User: What is the target, and where does the binder sit?

Model: It is phosphoglycolate phosphatase from Planctomycetota. A helical minibinder lies across a site made of helices and loops. Every structure and outcome here is computed, and none has been checked by experiment.

User: The target sequence is MCYHSALMHRAILFDLDGVLVDTYEVWFQLLNEVALRQGYPAIDAEAYRKSWGQGIEVDVSLYYKRHTVEQIRDEYGRYYGDFLHHLKVIEGAEKTLKSIGLPKAVITNSPKGLAQRALSLAKLDSYFATVVGCDEVPRSKPAPDGILKACERLGVAPSETVMIGDSRFDEGAAKAAGTGFRWFTSFAELKI

The starting binder, our first template, is MKLPENSPEYQEALAAFKAAMQAQFESVLPYWRENGNDEEEFREMWAEYLDDFLEVFRDNHLER

What happens with Asn60 to Gln and His61 to Asn in the binder?

Model: Mutated residues are always the binder's, and their partners the target's. Asn60 hydrogen-bonds to the Leu62 backbone and touches Tyr63, while His61 rests on Lys65. Computed binding goes up, making this mutant the template. Gln60 reaches the Pro41 backbone, and Asn61 hydrogen-bonds to Lys65 and the Leu62 backbone. The added polar pairing probably helps.

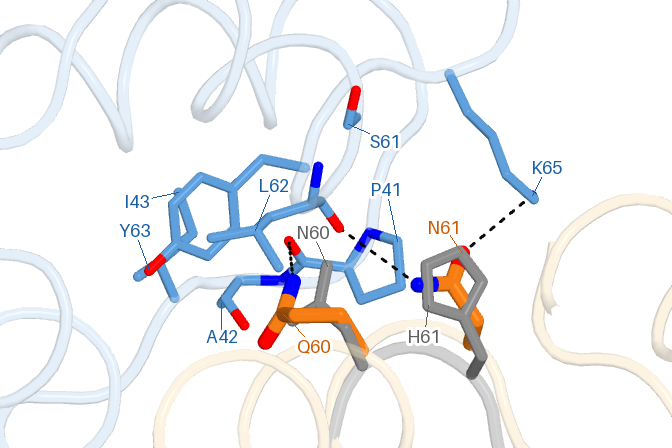
Asn60 to Gln and His61 to Asn near Pro41, Leu62 and Lys65, with old side chains gray, new ones orange and target residues blue. Here and below, any dashes link polar atoms that lie close in one sampled model; the description keeps to bonds found in a majority of the models.

User: What about Trp32 to Gln, Asn37 to Glu and Asn61 to Val?

Model: Trp32 lies against Gly172 and Lys175, Asn37 bonds to the Lys175 backbone, and Asn61 holds Leu62 and Lys65. The modelled interaction gets much weaker, with no reliable placement of the binder. Losing the ring or either amide could be responsible.

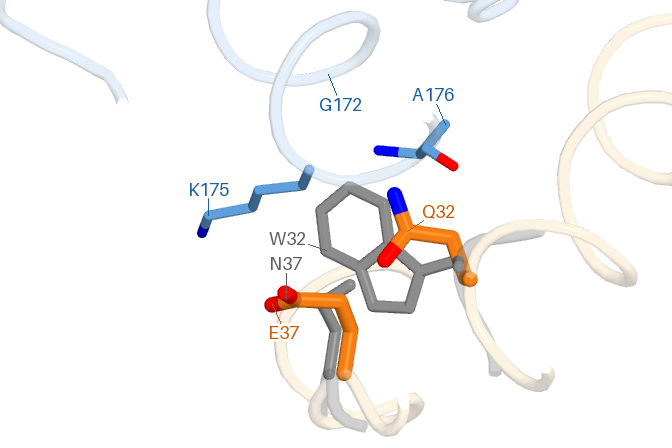
Trp32 to Gln and Asn37 to Glu beside Gly172, Lys175 and Ala176.

User: And Ala20 to Leu with Tyr49 to Met?

Model: Ala20 has no lasting partner, while Tyr49 contacts Pro142, Arg168 and Phe169. Computed binding rises, and both mutations are kept. Leu20 reaches Glu57 and Val58, plausibly filling empty space, and Met49 retains Arg168 and Phe169.

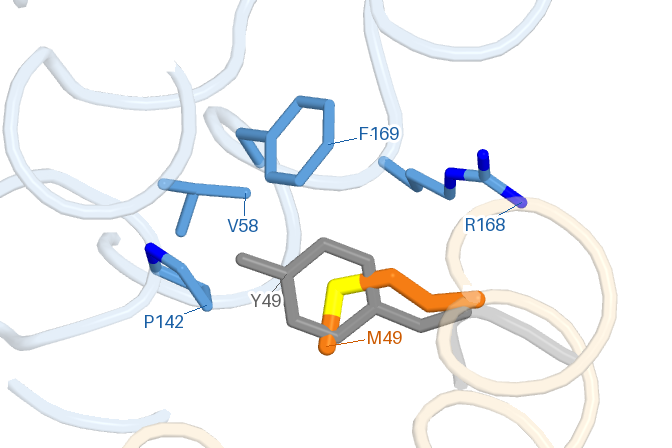
Tyr49 to Met near Pro142, Arg168 and Phe169.

User: Asn37 to Ser and Asp52 to Tyr?

Model: Asn37 bonds to the Lys175 backbone, and Asp52 forms a salt bridge with Arg168. The modelled interaction weakens. Ser37 only grazes Lys175, and Tyr52 leans on Arg168 without balancing its charge. Either loss may matter.

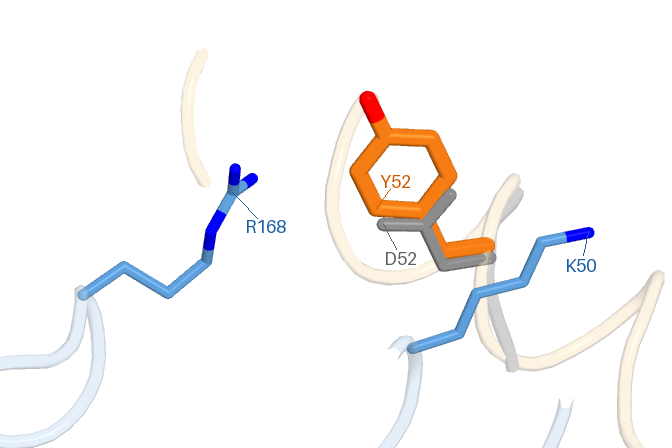
Asp52 to Tyr near Lys50 and Arg168.

User: How do Gln24 to His, Val28 to Leu and Glu41 to Lys fare?

Model: Gln24 brushes Glu57 and Val58, Val28 sits on Pro142 and Ala143, and Glu41 pairs with Lys175. Down goes computed binding. His24 remains marginal and Leu28 keeps the same partners, but Lys41 has none. The binder's Leu20 also slips off the target, suggesting a shifted helix.

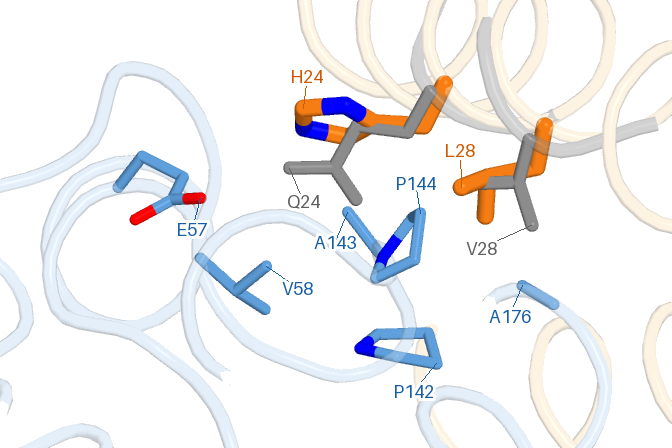
Val28 to Leu and Gln24 to His near Glu57, Val58, Pro142 and Ala143.

User: Leu3 to Ile and Phe17 to Leu?

Model: Leu3 skims Lys65 and Arg66, and Phe17 covers Leu62. Computed binding stays about level, so the template stands. Ile3 touches Lys65, and Leu17 meets Ser61 and Leu62, apparently doing the ring's job adequately.

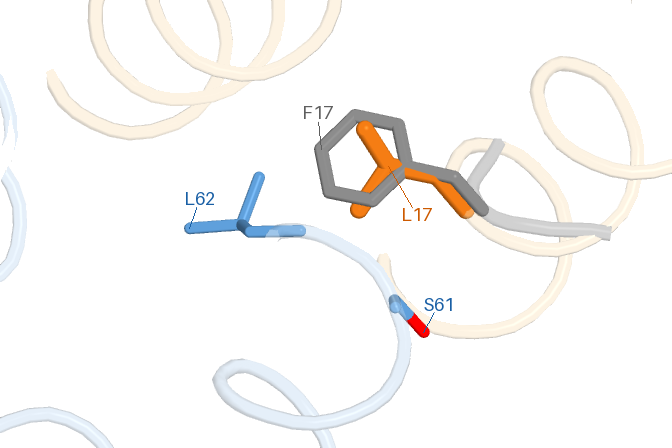
Phe17 to Leu beside Ser61 and Leu62.

User: What of Met21 to Gln, Met49 to Tyr and Asn61 to His?

Model: Met21 is just within reach of Val58, Met49 contacts Arg168 and Phe169, and Asn61 bonds to Leu62 and Lys65. This gives a weaker modelled interaction. Gln21 grazes Ser61, and Tyr49 adds Pro142 and a bond to the Arg168 backbone. His61, however, loses the Lys65 hydrogen bond and the binder's Leu20 disengages, which may outweigh those gains.

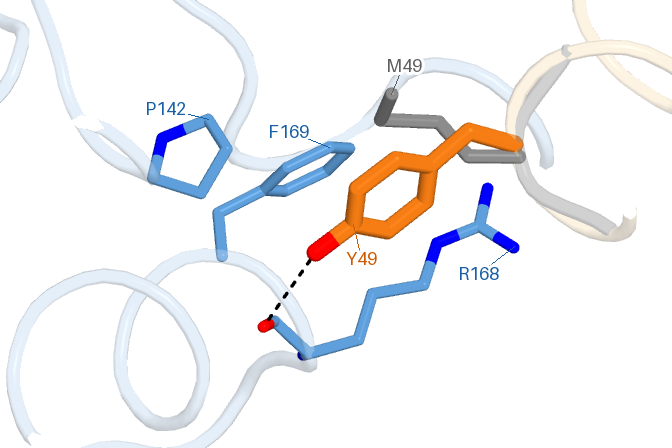
Met49 to Tyr among Pro142, Arg168 and Phe169.

User: Suppose Gln60 to Asn and Asn61 to His restore the original pair?

Model: Gln60 bonds to the Pro41 backbone, and Asn61 to Leu62 and Lys65. Computed binding falls. The restored residues touch Tyr63, Leu62 and Lys65 without hydrogen bonds, supporting the idea that polar pairing matters here.

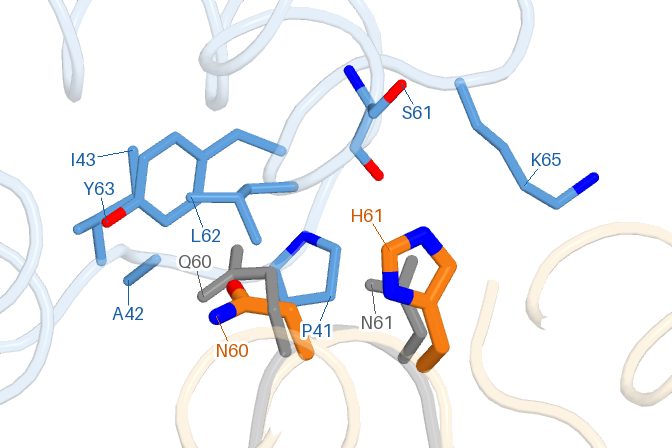
Gln60 to Asn and Asn61 to His near Pro41, Leu62, Tyr63 and Lys65.

User: Leu3 to Asp and Val28 to Phe?

Model: Leu3 lightly touches Lys65 and Arg66, and Val28 rests on Pro142 and Ala143. Computed binding drops sharply. Asp3 finds no partner. Phe28 keeps valine's, but the binder loses contacts elsewhere with Pro41, Val58 and Pro142, so the ring may be prying it away.

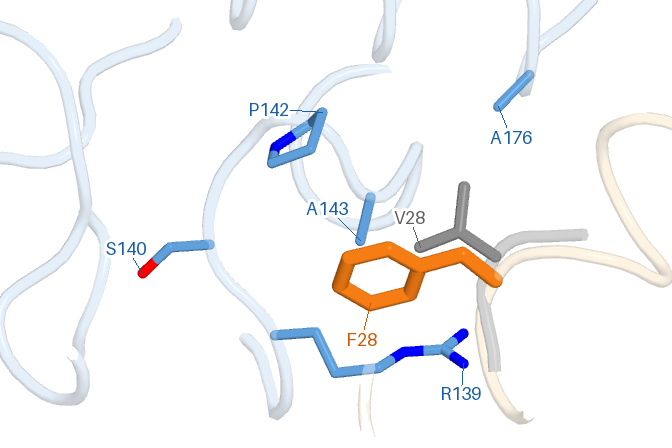
Val28 to Phe beside Pro142 and Ala143.

User: Gln24 to Leu with Asn61 to Asp?

Model: Gln24 hardly meets Glu57 and Val58, whereas Asn61 bonds to Leu62 and Lys65. The modelled interaction becomes far weaker, and no dependable pose emerges. Aspartate cannot donate a hydrogen bond to a backbone carbonyl as asparagine can, though Leu24 may also contribute.

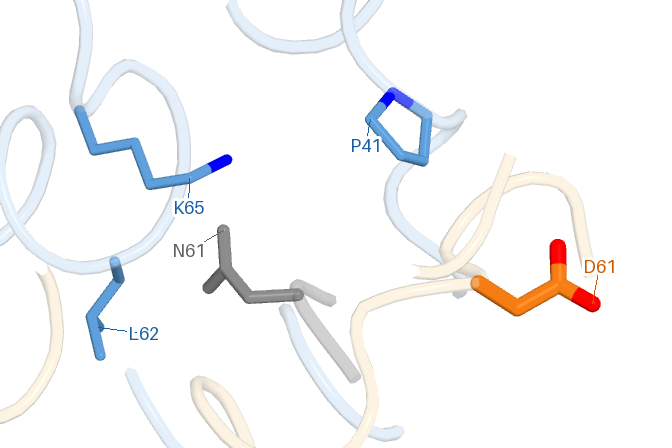
Asn61 to Asp, overlaid on the template's pose, near Pro41, Leu62 and Lys65.

User: How about Leu3 to Lys, Val28 to Ile and Tyr31 to Trp?

Model: Leu3 skims Lys65 and Arg66, Val28 meets Pro142 and Ala143, and Tyr31 covers Pro144 and Ala176. Computed binding hardly moves, and none is kept. Lys3 has no steady partner, Ile28 matches valine's contacts, and Trp31 adds Leu148. That surface seems to accept either ring.

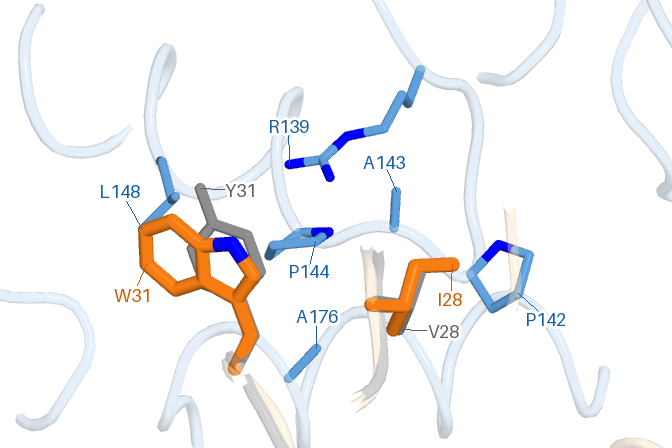
Tyr31 to Trp and Val28 to Ile near Pro142, Ala143, Pro144, Leu148 and Ala176.

User: Ser27 to Ala, Met45 to Phe and Phe53 to Asn?

Model: Ser27 touches Arg139, Met45 has no stable contact, and Phe53 spreads over Ser51, Gln54, Val58, Leu62 and Phe169. The modelled interaction gets stronger, and this mutant becomes the template. Ala27 stays on Arg139, Phe45 settles against Pro142 and Arg168, and Asn53 hydrogen-bonds to Gln54. The binder's Gln24 also bonds to Glu57. Together these seem to outweigh the lost packing.

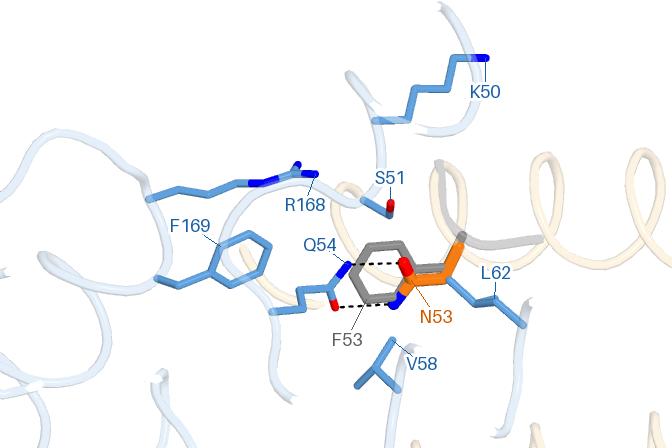
Phe53 to Asn near Ser51, Gln54, Val58, Leu62 and Phe169.

User: Phe17 to His and Glu41 to Ala?

Model: Phe17 lies on Leu62, and Glu41 forms a salt bridge with Lys175. The modelled interaction is essentially unchanged, as is the template. His17 hydrogen-bonds to Ser61, while Ala41 touches nothing consistently. Either the bridge is dispensable or the new bond offsets its loss.

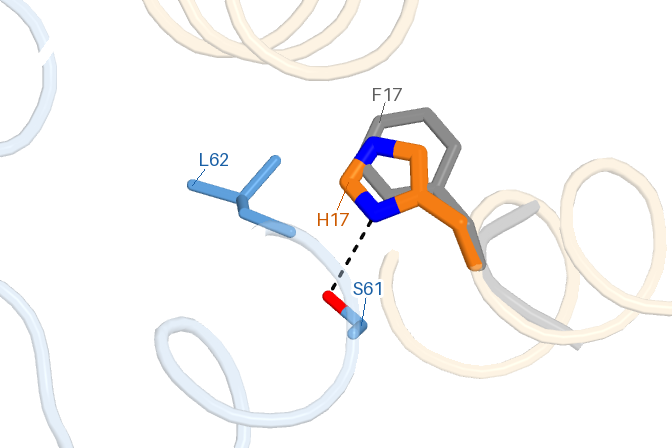
Phe17 to His beside Ser61 and Leu62.

User: Val28 to Tyr, Trp46 to Met and Val56 to Met?

Model: Val28 contacts Ala143, Trp46 contacts Pro142, and Val56 nestles among Ala47, Lys50, Leu62 and Tyr63. Computed binding goes down steeply. Tyr28 adds Pro142, Met46 loses it, and Met56 trades Tyr63 for Ser51. A ring at 28 is again suspect, although the other mutations could share the cost.

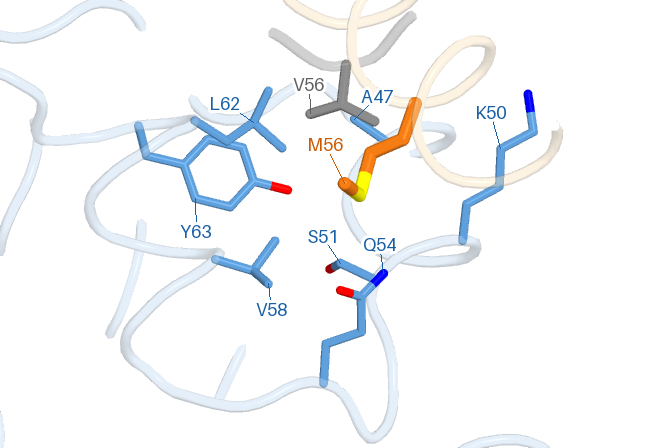
Val56 to Met among Ala47, Lys50, Ser51, Leu62 and Tyr63.

User: Met1 to Gln and Val28 to Thr?

Model: Met1 rests on Tyr40 and Arg66, and Val28 on Ala143. Computed binding holds roughly steady, and the template remains. Both replacements make only faint contacts, suggesting that Met1 adds little and that shape matters more than greasiness at 28.

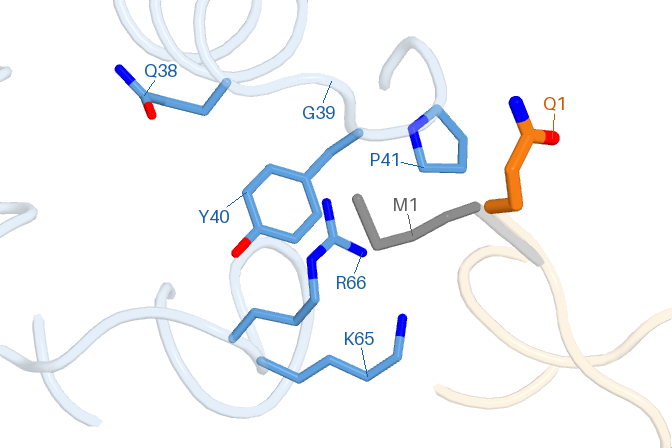
Met1 to Gln near Tyr40, Pro41, Lys65 and Arg66.

User: Asn37 to Asp and Asn61 to Gln?

Model: Asn37 bonds to the Lys175 backbone, and Asn61 to Leu62 and Lys65. The modelled interaction comes out weaker. Gln61 preserves its bonds, but Asp37 scarcely reaches Lys175. The missing amide donor at 37 is a plausible cause, though contacts with Arg66 and Val58 also disappear.

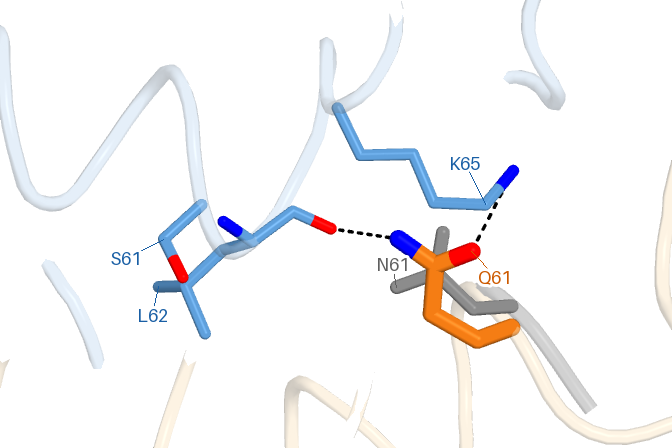
Asn61 to Gln near Ser61, Leu62 and Lys65.

User: Gln60 to Glu and Asn61 to Ser?

Model: Gln60 now lies against Ile43 and Tyr63, and Asn61 still bonds to Leu62 and Lys65. Computed binding declines. Glu60 swaps Ile43 for Ala47, and Ser61 bonds only to Lys65. Serine may be too short for the Leu62 backbone, or the new charge may suit its neighbors poorly.

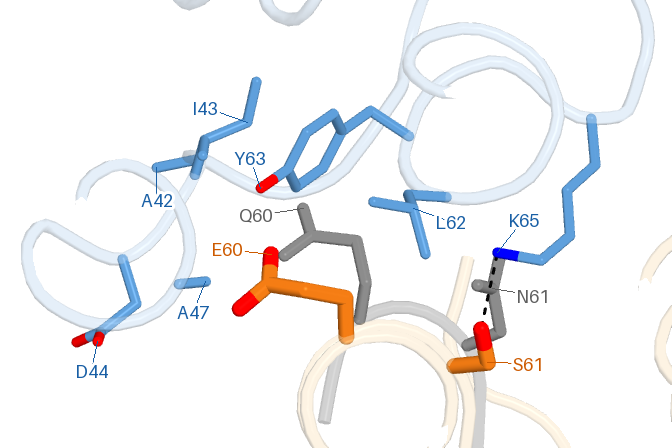
Gln60 to Glu and Asn61 to Ser near Ile43, Ala47, Leu62, Tyr63 and Lys65.

User: Which design is best overall?

Model: The template carrying Leu20, Ala27, Phe45, Met49, Asn53, Gln60 and Asn61. Its interface is confidently modelled, and its computed binding is far above the start's.

Its sequence is MKLPENSPEYQEALAAFKALMQAQFEAVLPYWRENGNDEEEFREFWAEMLDDNLEVFRDQNLER

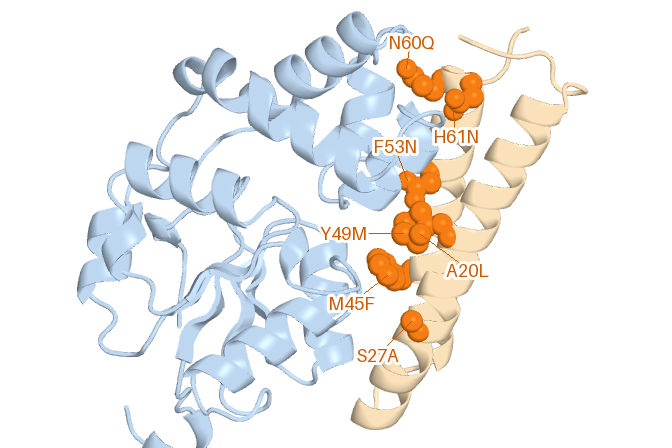
The final complex, with the target pale blue, the binder pale orange and side chains that differ from the start as orange spheres.

User: So what does this target want from a binder?

Model: Mutations came in groups, so individual roles are inferred. The predictions favor amides at binder positions 37 and 61, bonding to the target's backbone at Lys175 and Leu62, along with Gln60 against Tyr63 and Asn53 facing Gln54. They favor nonpolar packing from Leu20 on Val58, Phe45 and Trp46 on Pro142, Met49 on Phe169 and Val56 beside Leu62. The best design also keeps an aromatic at 31 over Pro144, Trp32 against Lys175, and Asp52 paired with Arg168.

Binder position 28 appears to suit compact, beta-branched valine, isoleucine or threonine, while 1, 3 and 17 look tolerant. The predictions argue against rings at 28, acidic replacements for the amides at 37, 60 and 61, and serine at 37 or 61.